User: The target is an S24/S26 family peptidase from Candidatus Saccharibacteria bacterium.

Target sequence: MKSQRFSGLPKKAKEAHIFIVRRVVGRSMYPKLSPGQILLASPLFKRLRPGQVVIVNHHGKEKVKRIERIEKGHIFVVGDNLLASTDSRHFGWLRQADVVARVYWPKLTK

Starting antibody Fv, with each chain numbered sequentially: VH: QVQLQESGPGLVKPSQTLSLTCSFSGFSSSLFSMDFGWIRQPSGKGLEWLAHIGFFDSKKYNPSLKSRLTISKDTSKNQVSLKITSVTAADTAVYFCARIDFVRLSIGDWGQGTLVTVSS VL: DIQMTQSTSSLSASVGDRVTITCRASQDISIYLSWYQQKPGKAVKLLIYYARKLQSGVPSRFSGSGSGTDYTLTISSLQQEDFATYFCLQSYDDPLTFGQGTKLEIK

Backbone model:
Amino acid sequence: MKSQRFSGLPKKAKEAHIFIVRRVVGRSMYPKLSPGQILLASPLFKRLRPGQVVIVNHHGKEKVKRIERIEKGHIFVVGDNLLASTDSRHFGWLRQADVVARVYWPKLTK
Amino acid sequence: QVQLQESGPGLVKPSQTLSLTCSFSGFSSSLFSMDFGWIRQPSGKGLEWLAHIGFFDSKKYNPSLKSRLTISKDTSKNQVSLKITSVTAADTAVYFCARIDFVRLSIGDWGQGTLVTVSS
Amino acid sequence: DIQMTQSTSSLSASVGDRVTITCRASQDISIYLSWYQQKPGKAVKLLIYYARKLQSGVPSRFSGSGSGTDYTLTISSLQQEDFATYFCLQSYDDPLTFGQGTKLEIK
Repeated sequence: MKSQRFSGLPKKAKEAHIFIVRRVVGRSMYPKLSPGQILLASPLFKRLRPGQVVIVNHHGKEKVKRIERIEKGHIFVVGDNLLASTDSRHFGWLRQADVVARVYWPKLTK
Repeated sequence: QVQLQESGPGLVKPSQTLSLTCSFSGFSSSLFSMDFGWIRQPSGKGLEWLAHIGFFDSKKYNPSLKSRLTISKDTSKNQVSLKITSVTAADTAVYFCARIDFVRLSIGDWGQGTLVTVSS
Repeated sequence: DIQMTQSTSSLSASVGDRVTITCRASQDISIYLSWYQQKPGKAVKLLIYYARKLQSGVPSRFSGSGSGTDYTLTISSLQQEDFATYFCLQSYDDPLTFGQGTKLEIK
């Protein structure tokens, strides 16, 4: 039997080797993400699914949003704070290529 | 003025396929942020969502009915259609066409409804 | 599935009354709630979305409130044309589900 080198680590840590750190600006994901809060995200994501939180590039600006729908290479993103978020409800569908990173921490279930 | 108009058979015999068509018009905004679909209301009972179809042809069905439902769209004719196979008396209802609005995350427009009776 | 409950099926009131209709979700729906008016012979009409935002063209006597699982539609001064059945809808998760409806009858 092969022993695991890092048996005390979660299996997901073995899959996500590169993380980027971002600071939340604005209240579009409030209360689950507060202004000034730190995110850990990775540009090395495999498959996007509805319900995941992502950092997207929209007109040269990074925005943190939740994926509401994925259709044929397009994503529709919505902030958890429906009344405070500017998102796909305002600027329409994004392409999956506009996703900078998937947020892995904190854990953000819908 | 947004317009949704249902067309249906009125009467269908048990075990047959119920076919419905909805014509939609009057939309000045992008269809990208809209789904079109079907809701039914049996007499004296609550509303039940059946299915909807998106701009990119993604389809969502009520899981309790999914094996009997087929939704389709013809964008060149501004029409959405629903088929329900193997109908029974439980499928007797008023059937509404509906526009689901992603901007408001709600049903923005409803048709007037069309009664379908399943009877021998 | 998310169940939506409107505990009152029928409500009688007079013109000028303040009327409150409630809707409860079986789980937190994060203001993914809308209110609808159904009148005989007319298309169903959207009144309120995001639990509290008034749809364009809806009279200001209609208002909505709530969060989490508990939501309320209020008519501040009932008018003759407000005789109708009122439904809530959750759009938080599939399948879309409705409350059973509350029929508002004029005394």

Advisor: All the structures and binding effects discussed here are computed predictions, not measurements.

User: The first round is VH D35L in CDR-H1, where the aspartate forms a salt bridge with target R69. What happens to predicted binding?

Advisor: It likely drops sharply, so the starting design stays. The model finds no reliable way to dock the variant. Leucine cannot pair with arginine's charge, which suggests that the salt bridge helps anchor the antibody.

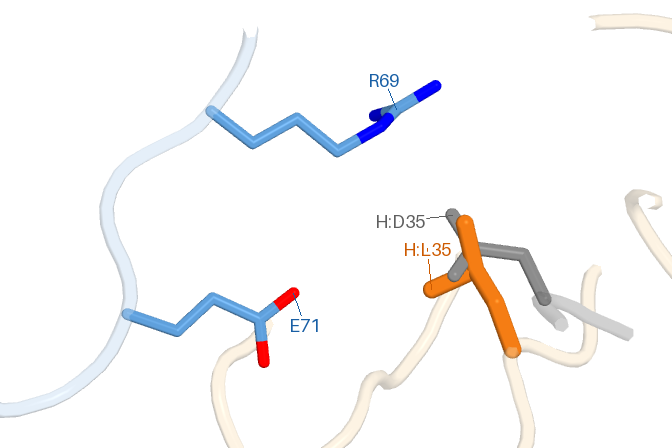
VH D35L near target R69 and E71, with the old side chain gray, the new one orange and target residues blue. Dashes in these pictures mark polar contacts in a single prediction; the discussion ignores those that don't recur across predictions.

User: VH V103 in CDR-H3 only grazes target R89. Could V103R cost the binder some grip?

Advisor: No, the predicted grip tightens, making this the best design so far. The arginine also just grazes R89, so its own contacts don't explain the gain. Elsewhere, VH F32 trades its backbone hydrogen bond to target W93 for contact with R89, H90 and G92. VH S58 loses its bond to target R69, and VH L105 leaves target L82.

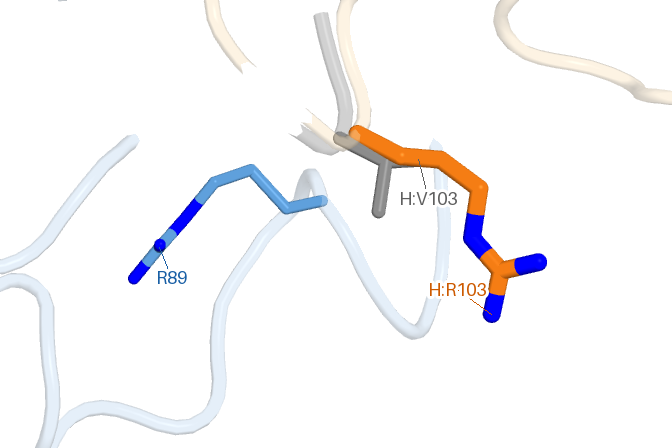
VH V103R beside target R89.

User: VL Y32 in CDR-L1 rests against target L82. VL Y50 in CDR-L2 contacts L82, L83 and R89, hydrogen bonding to the last. How do Y32M and Y50W together change predicted affinity?

Advisor: Predicted affinity falls steeply, and both are discarded. Methionine still reaches L82, and tryptophan keeps L82 and R89, but the hydrogen bond disappears. Both VL W50 and VL K53 are out of contact with L83. Losing the Y50 hydroxyl may matter, though either mutation could be responsible.

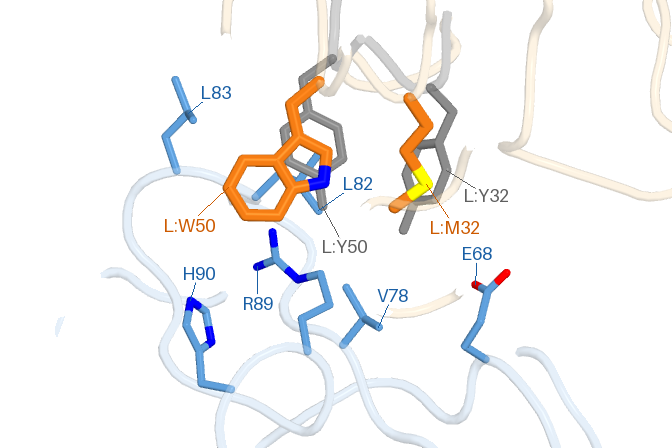
VL Y32M and Y50W near target L82, L83 and R89.

User: VH L105 in CDR-H3 now lies against target V78 and R89. Does L105S tend to improve or spoil binding?

Advisor: It tends to spoil it badly in the predictions, so leucine stays. Serine makes no lasting contact with the target. It is probably too short and polar to cover V78 and the hydrocarbon stretch of R89.

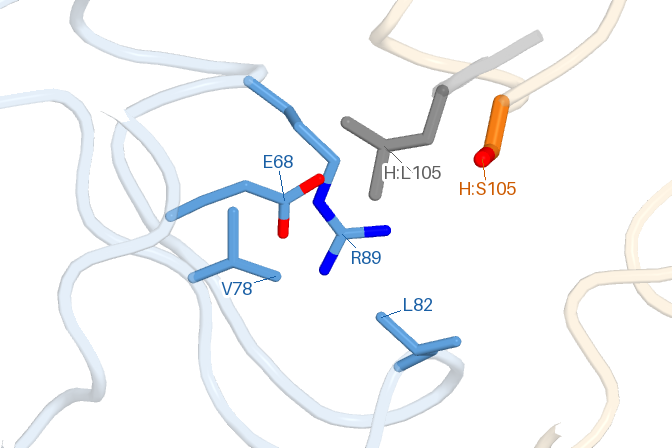
VH L105S with target V78, L82 and R89.

User: Next come VH G54S, S58T and D101R with VL K53L. In CDR-H2, G54 brushes target E71, while S58 touches it and shares a backbone hydrogen bond with it. D101 in CDR-H3 has no stable contact, and K53 in CDR-L2 meets target L83. What happens to binding?

Advisor: It likely goes down a long way, and none of these is kept. No dependable complex emerges. Replacing glycine could strain the loop, or reversing a charge could disturb CDR-H3, but the causes cannot be separated.

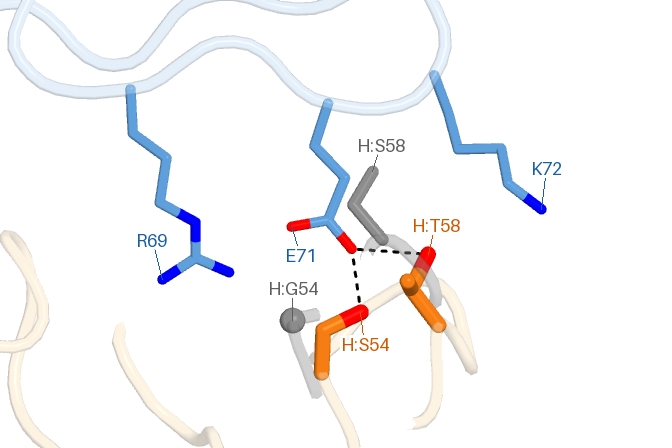
VH G54S and S58T near target R69, E71 and K72.

User: VH F55 in CDR-H2 makes only glancing contact with target E71. Could F55L weaken the grip?

Advisor: Yes, the modelled grip loosens, so F55 remains. Leucine skims E71 in the same way, while VH F32 slips from target R89 and H90 back to W93. The ring may support the surrounding loops, but its direct contacts give no explanation.

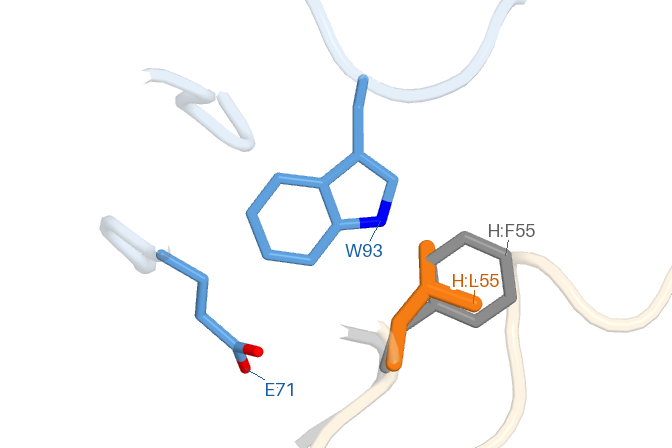
VH F55L with target E71 and W93.

User: VH F32 in CDR-H1 lies along target R89, H90, F91 and G92. Describe the change in predicted affinity from F32H.

Advisor: Predicted affinity holds about steady, and the best design so far is unchanged. Histidine has no persistent target contact, so the phenylalanine's contacts apparently contribute little.

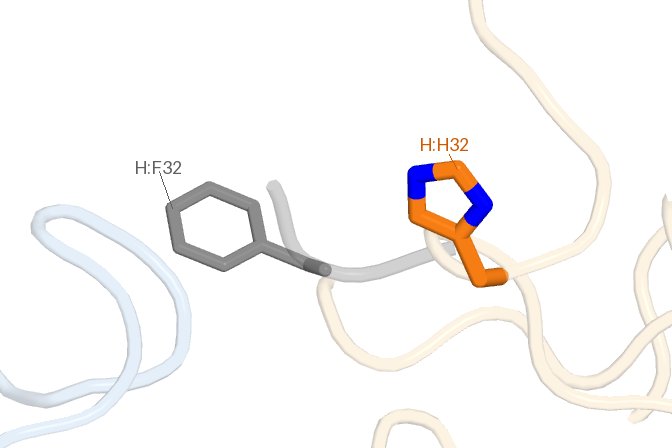
VH F32H, with the old binder laid onto the new pose and no target residue close enough to draw.

User: VH D35 sits near the like charge of target E71, which VH F55 grazes. Do D35E and F55R together help or hurt?

Advisor: They are predicted to hurt, and neither is carried forward. R55 gains a backbone hydrogen bond to E71 and touches target W93, but VH F102 loses W93. E35 still puts a negative charge near E71. The new contacts evidently don't compensate, and the blame could lie with either mutation.

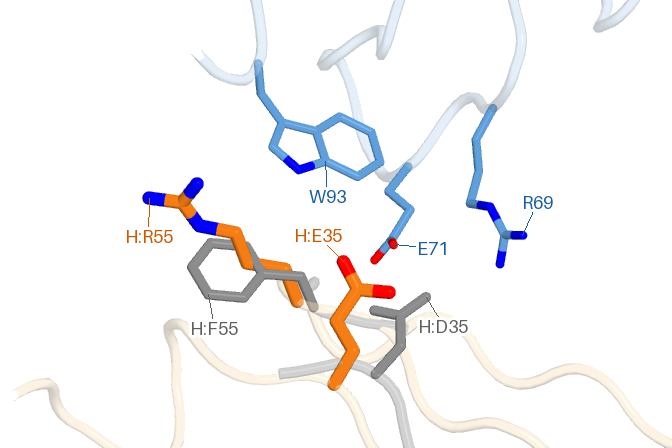
VH D35E and F55R near target R69, E71 and W93.

User: VH S58 has its backbone bond and contact with target E71, and VH R103 skims target R89. What happens with S58I plus R103S?

Advisor: Binding likely goes down heavily, so both are dropped. Isoleucine touches E71 and K72 without the hydrogen bond, and serine settles against R89. Giving up the previously helpful arginine may contribute, as may placing a hydrocarbon side chain against charged residues.

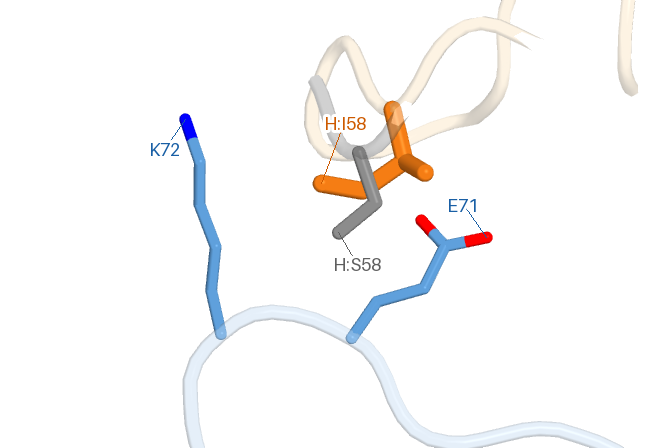
VH S58I beside target E71 and K72.

User: VH F32 runs along target R89 to G92. VH F56 in CDR-H2 contacts target E71, K72, H74 and W93, with a backbone hydrogen bond to E71. Could F32G with F56W cost some grip?

Advisor: Yes, the predicted grip loosens, and the pair is set aside. Glycine loses steady contact, while tryptophan covers the same residues as F56 but lacks the bond. Since F32H is tolerated, the larger ring is a plausible cause, although glycine could also make CDR-H1 too flexible.

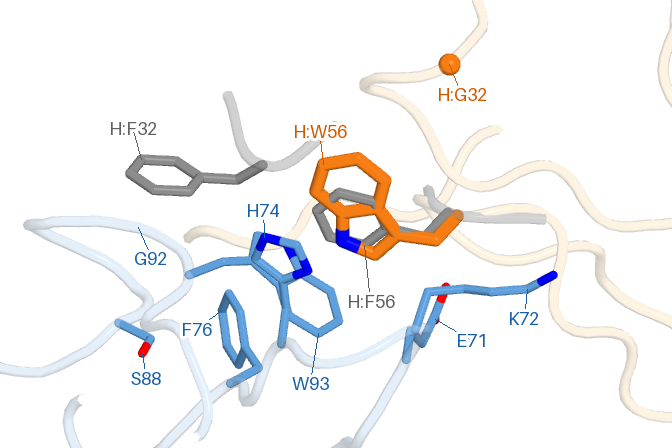
VH F32G and F56W with target E71, K72, H74 and W93.

User: VH F102 in CDR-H3 sits against target R69, F76 and W93, and VH F32 still lines R89 to G92. How do F32P and F102L change predicted affinity?

Advisor: Predicted affinity rises, giving a new best design so far. Proline only brushes target S88, R89 and W93. Leucine keeps F76 and W93, and VH D57 gains a backbone hydrogen bond to target E71. Leucine may fit the aromatic patch more comfortably, or proline may stiffen its loop, but neither is tried alone.

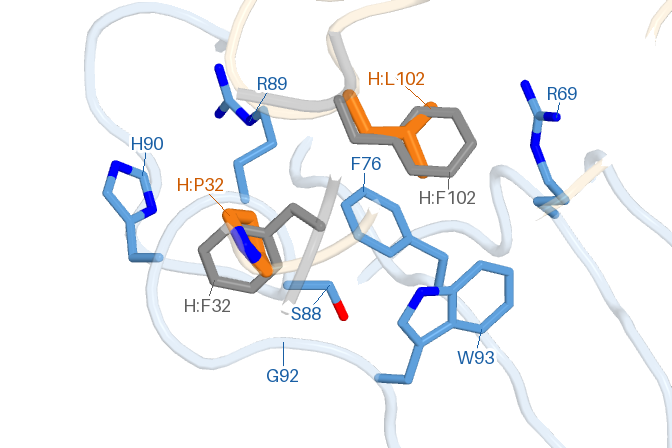
VH F32P and F102L near target F76, R89 and W93.

User: Now take VH F36A, S58T and K60Y with VL I31L. F36 in CDR-H1 and K60 in CDR-H2 have no stable target contact. S58 bonds to target E71, and I31 in CDR-L1 touches target L82 and L83. Does this set improve or spoil binding?

Advisor: It tends to improve predicted binding, and all of it joins the best design so far. Y60 reaches target R69 and E71 and hydrogen bonds to E71. T58 touches E71, though the backbone bonds from positions 57 and 58 disappear. A36 stays off the target, and VL L31 keeps only L83. VH H52, F55 and L105 gain contact with target R69, W93 and L82, respectively. Tyrosine's ring and hydroxyl suit the long charged side chains and may explain the gain, but the credit belongs to the set.

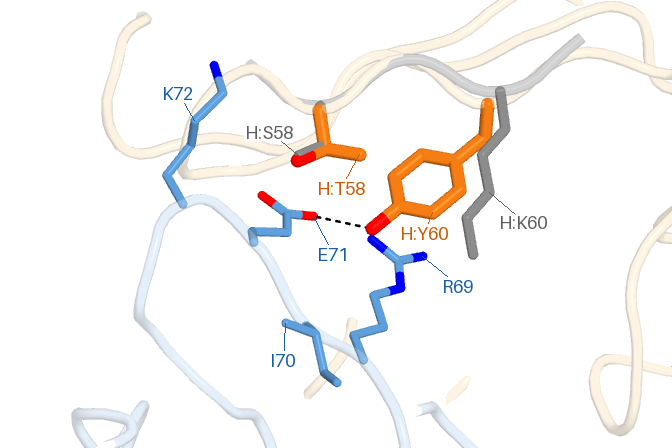
VH S58T and K60Y with target R69, E71 and K72.

User: VH G54 skims target R69 and E71, and VH F56 spans E71, K72, H74 and W93. VH L102 meets R69, F76 and W93, and VH R103 now hydrogen bonds to the backbone of target R89. What happens with G54R, F56R, L102W and R103T?

Advisor: Binding likely collapses, and none is kept. The variant has no trustworthy bound arrangement. Added positive charge near R69 and K72, crowding and the loss of the F56 ring are all possible causes.

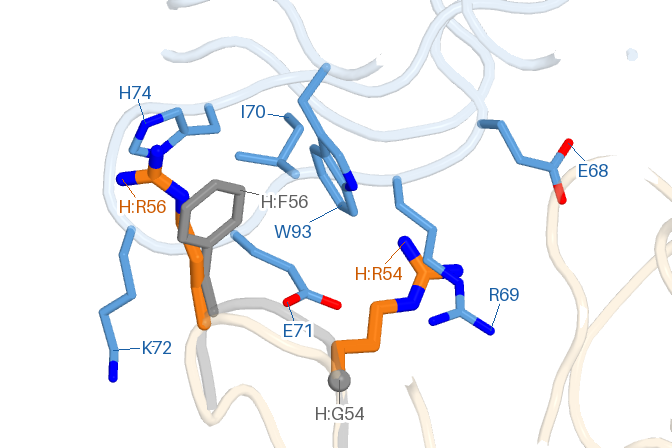
VH G54R and F56R near target R69, E71 and K72, with the variant laid onto the earlier design's pose.

User: VH F55 now touches target W93 and has a backbone bond to E71, while VH L102 meets R69, F76 and W93. VL L31 and Y50 contact target L83, and Y50 also bonds to R89. Could VH F55Y and L102Y with VL L31G and Y50H cost some grip?

Advisor: Yes, the computed grip loosens, so the set is rejected. Y55 keeps the same contacts, Y102 loses R69, and H50 retains the R89 bond, but neither G31 nor H50 holds L83. VL D94 gains a salt bridge to R69, while VH D35 and H52 lose their links to it. Uncovering L83 and rearranging R69's partners may both be costly.

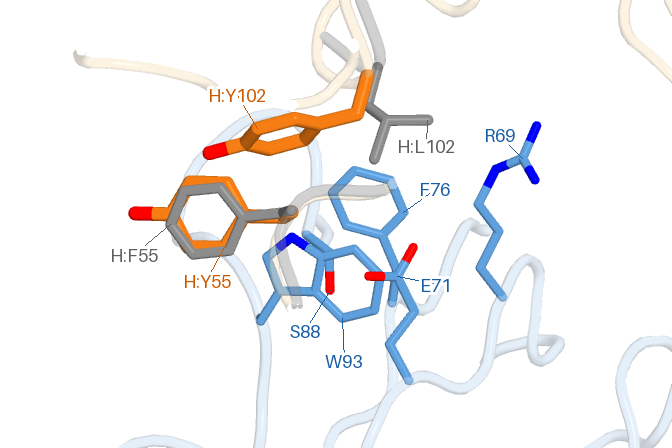
VH F55Y and L102Y with target R69, E71, F76 and W93.

User: VL Y92 in CDR-L3 lies against target K110 and shares a backbone hydrogen bond with it. What does Y92D do to predicted affinity?

Advisor: Predicted affinity falls, so tyrosine stays. Aspartate forms a salt bridge with K110 but loses the packing and backbone bond, and VH H52 loses its packing against target R69. A charge pair at the chain's end is probably exposed to water and worth less than the ring's contact.

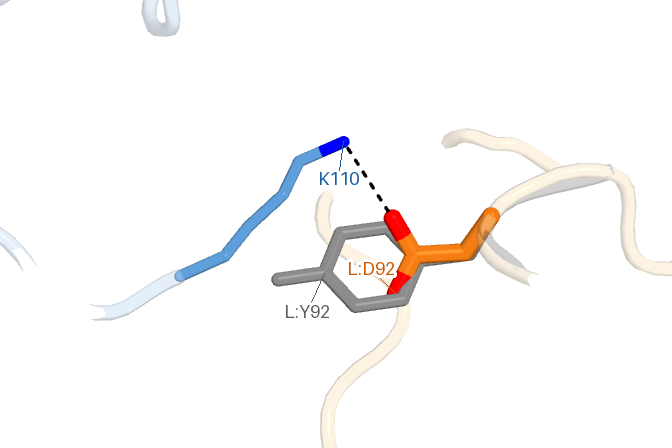
VL Y92D beside target K110.

User: VH F55 contacts target W93 and bonds to E71, and VH T58 rests against E71. Do F55Y and T58I improve or spoil binding?

Advisor: They tend to spoil it in the model, and neither is adopted. Tyrosine preserves the F55 contacts, while isoleucine touches E71 and K72. This charged edge may prefer a small polar residue at VH 58, although isoleucine is never tried alone.

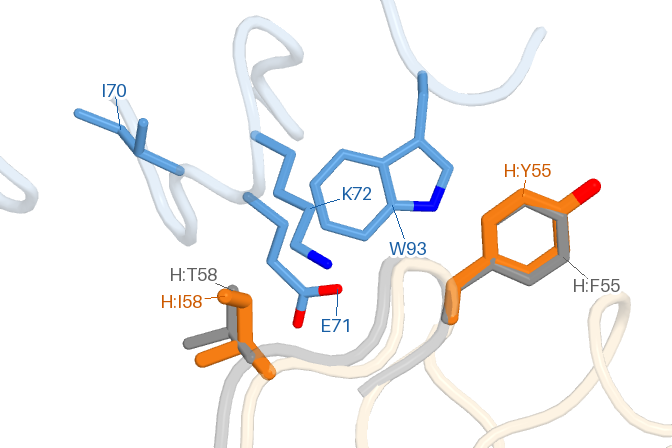
VH F55Y and T58I near target E71, K72 and W93.

User: Which design is best overall?

Advisor: The one from round twelve, which is predicted to bind far better than the start. It carries VH F32P, F36A, S58T, K60Y, F102L and V103R, plus VL I31L.

Final sequence: VH: QVQLQESGPGLVKPSQTLSLTCSFSGFSSSLPSMDAGWIRQPSGKGLEWLAHIGFFDTKYYNPSLKSRLTISKDTSKNQVSLKITSVTAADTAVYFCARIDLRRLSIGDWGQGTLVTVSS VL: DIQMTQSTSSLSASVGDRVTITCRASQDISLYLSWYQQKPGKAVKLLIYYARKLQSGVPSRFSGSGSGTDYTLTISSLQQEDFATYFCLQSYDDPLTFGQGTKLEIK

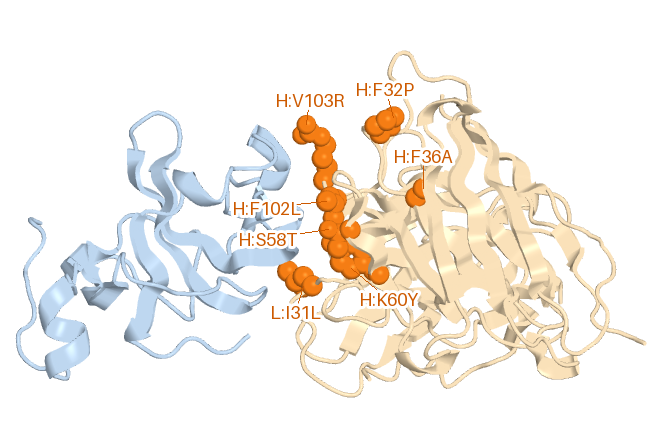
The final complex, with the target pale blue, the binder pale orange and side chains that differ from the start as orange spheres.

User: What does this target want from a binder?

Advisor: At the charged strand bearing target R69 and E71, the predictions favor aspartate at VH 35 and hydrogen-bonding rings at VH 52 and 60, with a small polar residue at VH 58. Around target F76 and W93, they favor phenylalanines at VH 55 and 56 and leucine at VH 102.

Target L82, L83 and R89 are best served by leucine at VH 105, nonpolar cover from VL 31 and 32, tyrosine at VL 50 and arginine at VH 103. Target K110 favors tyrosine at VL 92, while VH 32 needs little direct contact.

The clearest things to avoid are leucine at VH 35 or 55, serine at VH 105, and trading the VL 92 ring for a negative charge. Replacing VH G54 or VL Y50, or putting isoleucine at VH 58, also looks risky, though that evidence comes only from combined mutations.